# A helical minibinder against an NlpC/P60 peptidase

An arginine next to a proline, on one of the target's loops, is the landmark of this site. The target is a putative phage cell wall peptidase of the NlpC/P60 family, from an unclassified Methylibium, and the binder has 83 residues. Every structure and binding effect here, however plausible, is computed rather than measured.

Target sequence, possibly one domain of the protein: MNRAQVVAAARGWIGTPYQHQQRLKGVAVDCAGLVIGVARELGIVPPEMDVTGYLRLPDGASLIAYCDQFMTRVPLIEAMPGDVPVVCHPRSPRRHAAHMGIFGDYPGGLSLIHANGTKVVEHRFDEDTRSRTLQVYRMPGVE

Starting binder: SQEEINEEIEWLIFNLDMAGTFRDKELADFAAKELKKLQDKNPELLREELREMREKVPKAFKWVMENSKDFRELVKKFLGISQ

Modelled complex:
Amino acid sequence: MNRAQVVAAARGWIGTPYQHQQRLKGVAVDCAGLVIGVARELGIVPPEMDVTGYLRLPDGASLIAYCDQFMTRVPLIEAMPGDVPVVCHPRSPRRHAAHMGIFGDYPGGLSLIHANGTKVVEHRFDEDTRSRTLQVYRMPGVE
Amino acid sequence: SQEEINEEIEWLIFNLDMAGTFRDKELADFAAKELKKLQDKNPELLREELREMREKVPKAFKWVMENSKDFRELVKKFLGISQ
């Protein structure tokens, strides 16, 4: 599995409307649902793999704990397209607000592909977002 | 429940911050509109969240003020800004 395949799969979800706890490409998805959906699509996790019972804004420690079970931690300085950042509410010392997406490649750096409150979008990953990153993950078998 | 309402308010504020950070007008309009629907459900939390956003992410706050009428109305109501 290469990084271009992960990025291409994630980009196929762009425009998918937001809905909490959904994983249906082109129909409905949330932030974790994008990552789970891409991982299922690429055969990285089984099709029945899922996580349920979380709120729209999950606790950052809980989200990190789930990610630790399924992926390998990567230092942010080593992050590459196809890696999975977990980000928090800006300047939140308690990290109550956690969110996640998939890095894409933009000229000169990284982009973030993610389901915001409306739909899956892609934006440049800049210094403000970098400072909010709690942890970066790499999906198993991605090179 | 009140816990679910409070978490939704926090989620919408998070989306306003993302909107300002990424300059996403569609997201700003959505989040401000949804937040207005909740404005009477926990006014003290909303005031606190708006104040914290203004203080801790002023660039994002400023962008959303400039680009969302609904957000300007919320800020005027809860923080007393009349500009």

Each round makes one or more swaps in the working design, the best binder so far, and is judged against it.

## Helix 1 and the start of helix 2

Should we expect I13V to leave binding intact, or change it? The prediction is a change for the better. In binder helix 1, I13 grazes the target's H89, while the smaller valine grazes R91 instead. The binder's D17 gives up its salt bridge with target R132 and meets R91, binder F14 reaches target A98, and binder E7 gains a hydrogen bond to the backbone of target L57. Trimming the side chain may let the helix settle differently. I13V joins the working design.

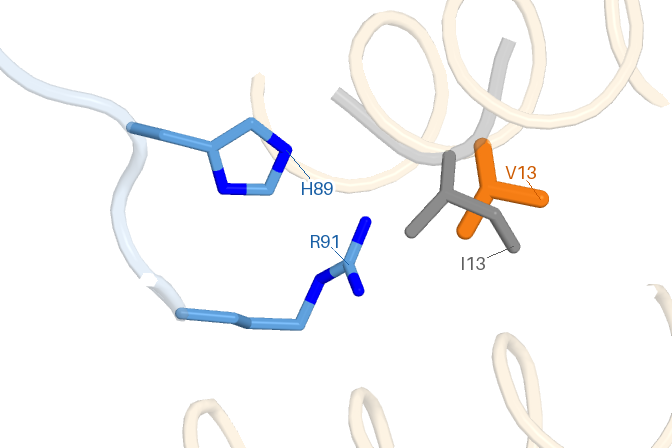
I13V near the target's H89 and R91, with the old side chain gray, the new one orange and target residues blue. These views use one predicted model apiece and draw its polar contacts as dashes; the discussion ignores those that don't recur across predictions.

Do E7A, V13S and K56M together leave binding intact? No, they are predicted to impair it severely. In helix 1, alanine at 7 keeps contact with target L55 but loses the salt bridge to R56 and the backbone hydrogen bonds to R56 and L57. Serine at 13 adds hydrogen bonding to target R91, while methionine at 56, in helix 3, still touches R91 but no longer bonds to its backbone. The lost polar contacts may outweigh the new ones, though no single swap can be blamed.

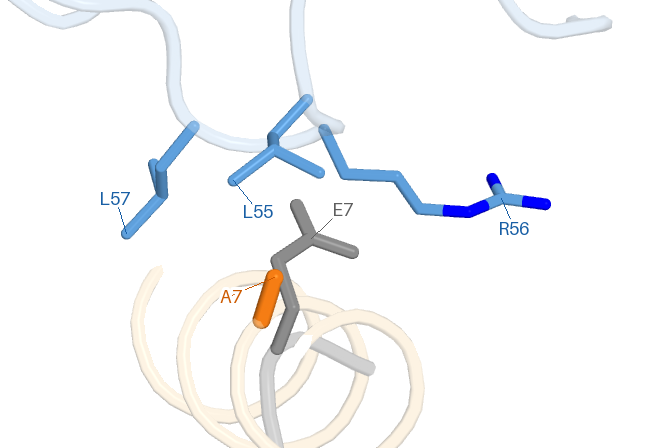
E7A beside the target's L55, R56 and L57.

Would you expect L27Q to help the binder engage the target? No, it is predicted to hinder engagement. L27, in helix 2, lies against the target's N116 and G117. Glutamine keeps only N116 and makes no hydrogen bond here, so it may be giving up nonpolar contact without a polar partner in return. The working design keeps leucine for this round.

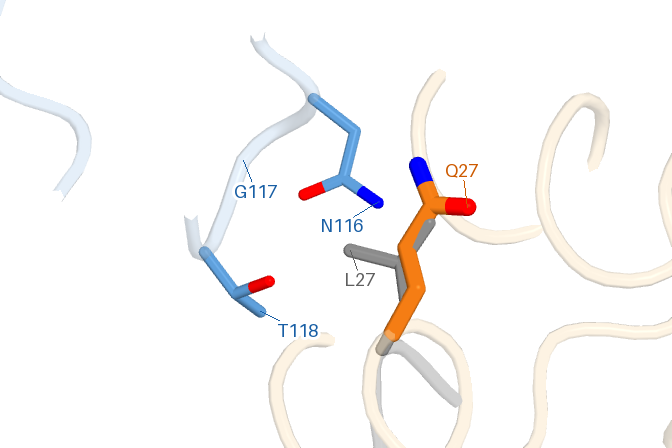
L27Q beside the target's N116, G117 and T118.

Is a variant with E7Y, W11D and D17Q likely to gain or lose affinity? It is predicted to lose a great deal, and it has no reliable modelled position on the target. All three swaps lie in helix 1. Before them, E7 and D17 form salt bridges with the target's R56 and R91, and W11 spreads across its Y18, R56, L57 and G117. Replacing that broad ring with a small charged group is a plausible cause, but both salt-bridging acids go at the same time.

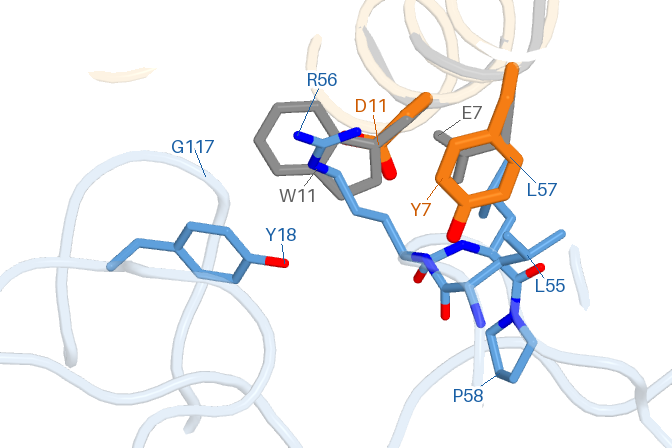
E7Y and W11D, with the variant laid onto the earlier design's pose, near the target's Y18, L55 to P58 and G117.

## The surface around the target's P90 and R91

Does E52F sacrifice binding strength? Yes, predicted strength falls. E52, in helix 3, forms a salt bridge with target R91, whereas phenylalanine rests against P90 and R91 without a charge. The binder's F14 and D17 both lose touch with P90, which suggests that the bulky ring disturbs its neighbours' fit. The swap is dropped.

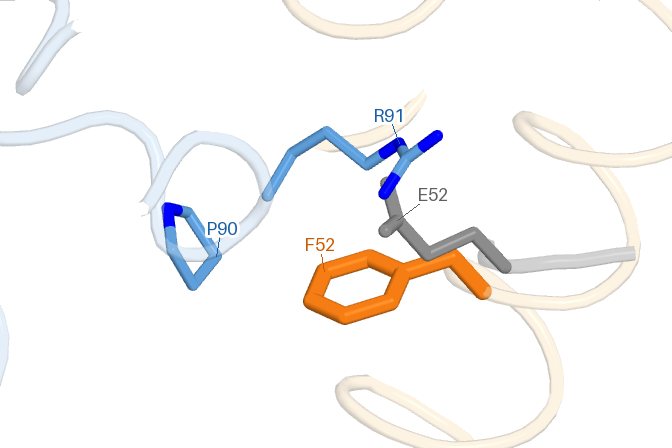
E52F beside the target's P90 and R91.

Would F14W, L27A and K59R compromise the binder's hold? Yes, the predicted hold is far weaker, and no dependable bound arrangement emerges. F14, in helix 1, normally nestles among the target's L57, H89, P90, A98 and H99, where tryptophan may be too large. Alanine at 27 also shortens the side chain facing target N116 and G117, while K59, in helix 4, only brushes target D128 to begin with. Their effects cannot be separated.

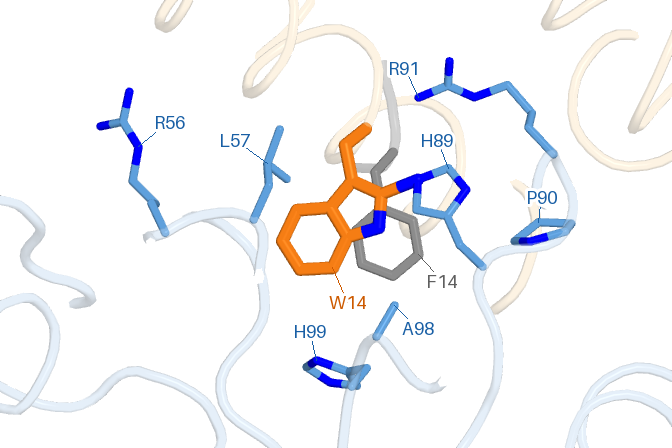
F14W among target residues including L57, H89, P90, A98 and H99.

Should we expect E10N, F14M and F22Y to leave binding intact, or change it? They change it greatly for the worse in the prediction, again leaving the binder's placement uncertain. Of these helix 1 residues, E10 only skims target L57, F14 fills the pocket by H89, and F22 lies against target H123 and T129. Flexible methionine may fill the pocket less well than a flat ring, and tyrosine adds a hydroxyl that needs room and a partner. Either could matter.

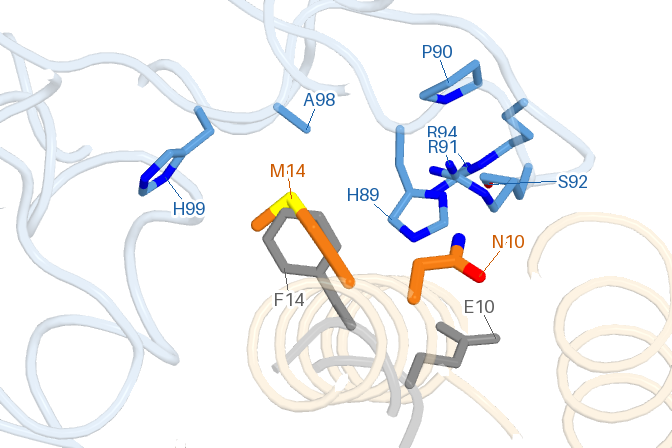
F14M and E10N near target residues including H89, P90, R91, A98 and H99.

Do T21L, L27Q and K56I leave binding intact? Yes, and they are predicted to improve it. In helix 1, leucine at 21 trades threonine's hydrogen bond to target R132 for close contact with both P90 and R132, whose ring and long stem offer nonpolar surface. Q27 now forms a hydrogen bond with target N116. Isoleucine at 56 stays against target R91 without lysine's bond to its backbone. Elsewhere, binder M18 reaches target P90, F22 reaches L112 and D24 bonds to H123, while binder E7 loses most of its contact.

L27Q alone is unfavourable, so the gain presumably comes from the other swaps or from the combination. All three enter the working design.

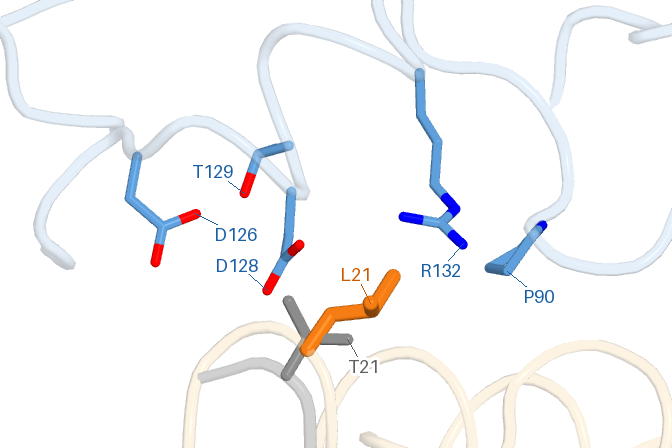
T21L among the target's P90, D126, D128, T129 and R132.

## Helices 3 and 4

Would you expect M53E to help the binder engage the target? No, it should hinder engagement badly, according to the prediction. M53, in helix 3, only grazes target R91, and glutamate makes no lasting target contact. The contacts do not explain so large a loss. One possibility is that a charge here unsettles the binder's own packing.

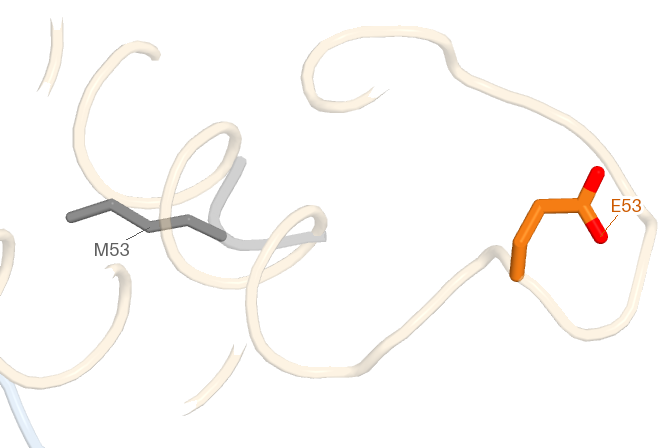
M53E, with the old binder laid onto the new pose and no target residue close enough to be drawn.

Is the M53V variant likely to gain or lose affinity? Likely neither, as predicted affinity holds. Valine rests against target R91, which methionine only skims, and binder F30 picks up target G117. Taken with the glutamate result, this suggests that nonpolar character matters more than length at 53. With no clear gain, methionine stays.

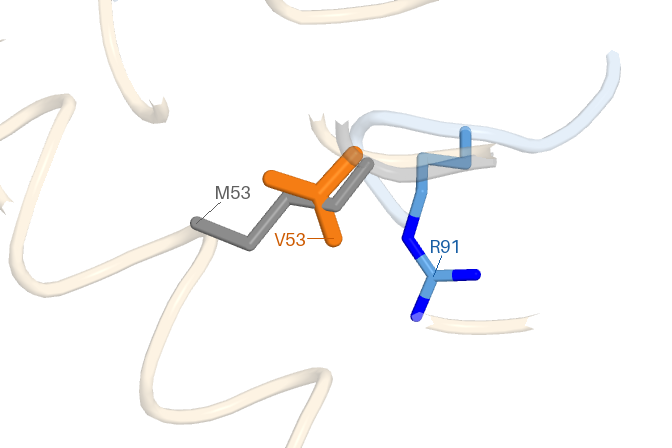
M53V beside the target's R91.

Does K62R sacrifice binding strength? No, predicted strength is preserved. Neither side chain at this helix 4 position keeps any contact with the target, and both are positively charged, so the interface probably sees little difference. The working design keeps lysine.

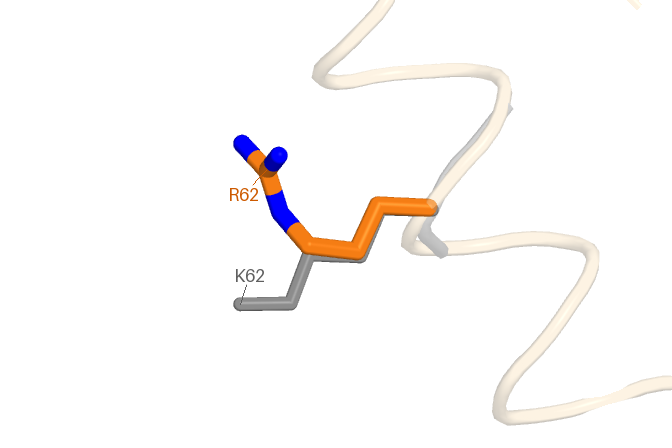
K62R, with no target residue close enough to be drawn.

Would E52D compromise the binder's hold? Unlikely, since the modelled hold stays about the same. The shorter aspartate loses the salt bridge and only brushes target R91, which also has the binder's D17 and E49 as acidic partners. This bridge therefore seems dispensable, and the earlier cost of phenylalanine may owe more to its bulk or lack of charge. E52 stays.

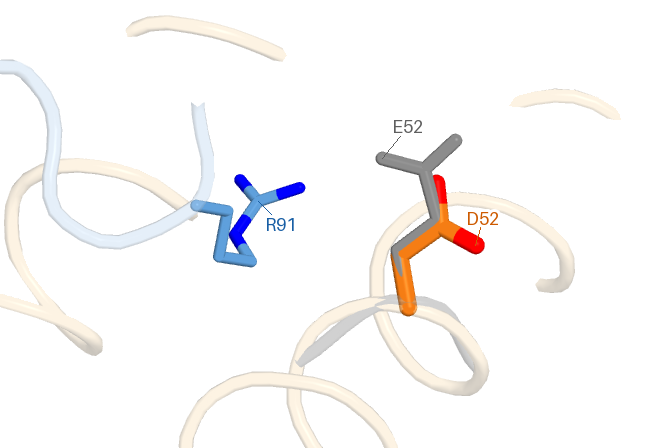
E52D beside the target's R91.

## Along helix 1 and through the loop to helix 2

Should we expect D17Y, M18L and R23E to leave binding intact, or change it? The computed change is much for the worse. Tyrosine at 17 touches the target's H89 and P90 and bonds to the backbone of C88, but gives up the salt bridge with R91. Leucine at 18 keeps target H99 and loses P90. In the loop after helix 1, R23E ends a salt bridge with target D126 and puts a like charge in its place. The lost charge pairs are a reasonable suspect, though neither is tested alone.

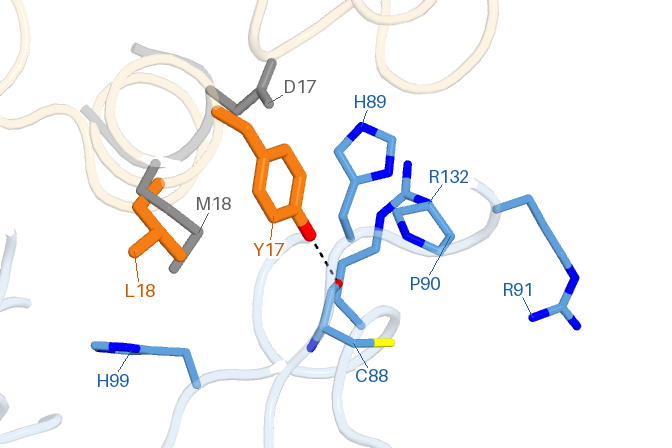
D17Y and M18L among the target's C88, H89, P90, R91, H99 and R132.

Do N15L, E49W and I56Q leave binding intact? No, predicted binding is greatly impaired. Leucine at 15, in helix 1, touches target G117 but cannot make asparagine's hydrogen bond to its backbone. In helix 3, tryptophan at 49 replaces a salt bridge to target R91 with close contact and a backbone hydrogen bond, and glutamine at 56 only grazes R91. Each swap gives something up, and the losses may add together.

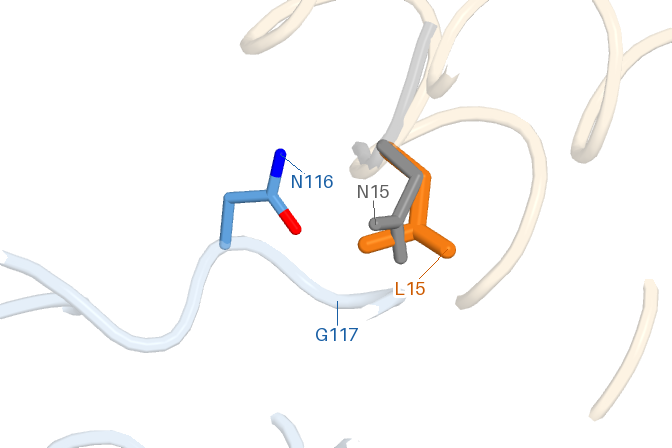
N15L beside the target's N116 and G117.

Would you expect E7Q, F14Q and F22Y to help the binder engage the target? No, predicted engagement is far poorer. Position 7 shifts from a faint contact with target R56 to contact with L55. Glutamine at 14 keeps target H89 but loses L57, P90 and A98. Tyrosine at 22 keeps target H123 and forms a hydrogen bond with T129, but leaves L112 and H114. Both phenylalanine sites become more polar and lose packing, which probably accounts for much of the drop, although their shares are unknown.

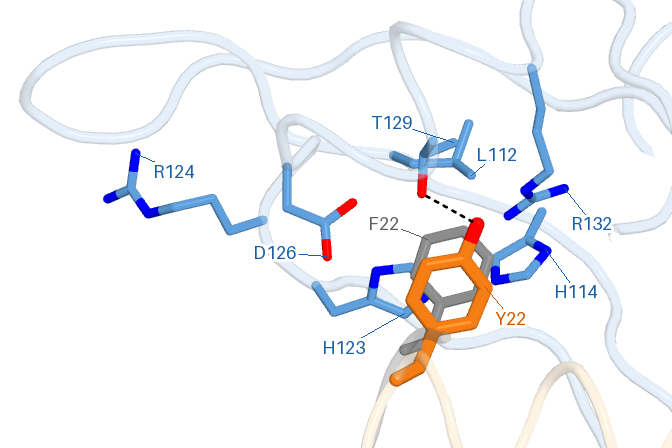
F22Y among target residues including L112, H114, H123 and T129.

Is the Q27E variant likely to gain or lose affinity? Probably neither, for the computed affinity is about level. Glutamate still touches target N116, but its hydrogen bond goes to the backbone of G117 instead, while binder N15 loses its own bond to that backbone. The target loop seems to accept more than one bonding pattern, so that lost bond alone may not explain the earlier N15L variant. Q27 stays.

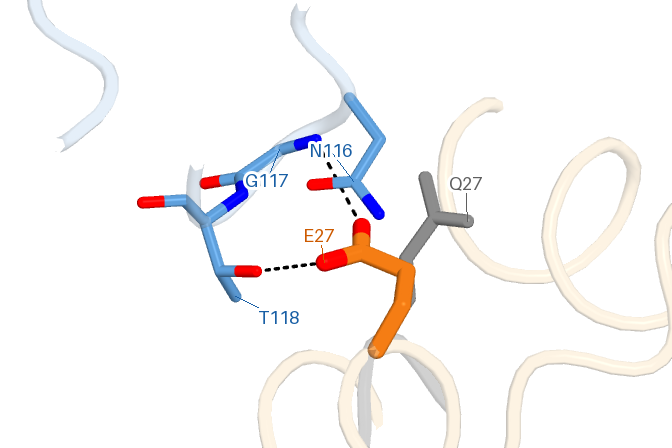
Q27E beside the target's N116, G117 and T118.

Does D24Y sacrifice binding strength? Yes, a great deal of predicted strength is lost. D24, in the loop between helices 1 and 2, forms hydrogen bonds with the target's N116 and H123. Tyrosine loses both, lying against V121 and H123 and bonding to the backbone of E122. The binder's E8 also loses its salt bridge with target R56. A compact carboxylate appears to suit this polar spot much better than a large ring, and D24 stays.

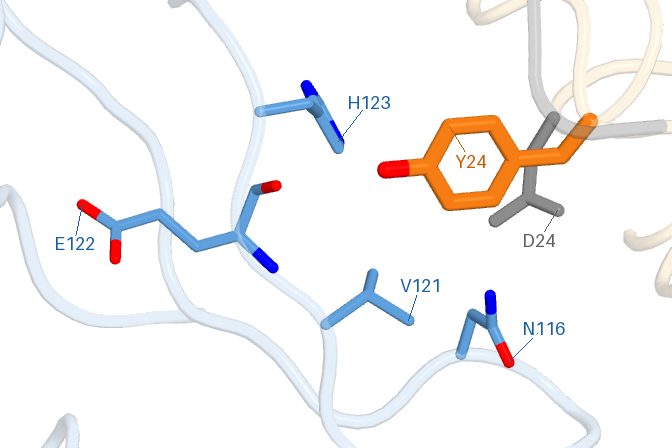
D24Y among the target's N116, V121, E122 and H123.

## What this target asks of a binder

The best design overall carries I13V, T21L, L27Q and K56I. It is predicted to bind far better than the starting binder, and its interface is modelled with confidence.

Final binder: SQEEINEEIEWLVFNLDMAGLFRDKEQADFAAKELKKLQDKNPELLREELREMREIVPKAFKWVMENSKDFRELVKKFLGISQ

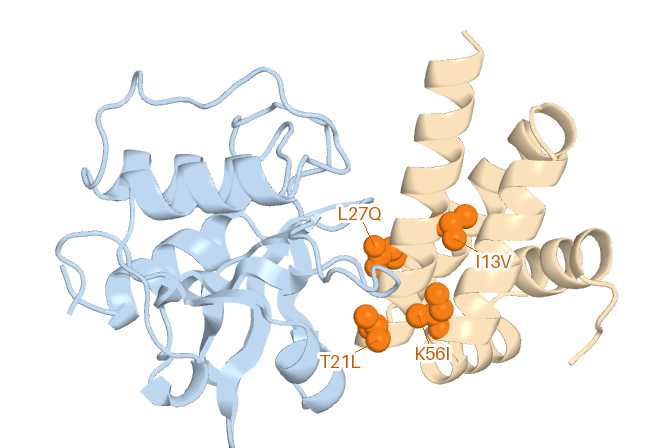
The final complex, with the target pale blue, the binder pale orange and the side chains that differ from the start as orange spheres.

The predictions favor a nonpolar face on binder helix 1. W11 covers the target's Y18, R56, L57 and G117, F14 sits among L57, H89, P90 and A98, and F22 meets L112, H114, H123 and T129. Every variant that replaces one of these rings fares much worse, though always alongside other swaps. The binder's M18 and L21 add nonpolar contact around target P90, and valine is preferred to isoleucine at 13.

Around that face, the favored design pairs charges and satisfies polar groups. Target R91 has the binder's D17, E49 and E52 as acidic partners, with I56 and V57 alongside. Binder E8, R23 and E26 pair with target R56, D126 and K119, respectively. Binder D24 bonds to target N116 and H123, and a small polar acid there is among the best-supported preferences.

The models tolerate glutamate or glutamine at binder position 27, either acid at 52, methionine or valine at 53, and lysine or arginine at 62. They argue against aromatic bulk at 24 or 52, a negative charge at 53, and L27Q without its accompanying swaps.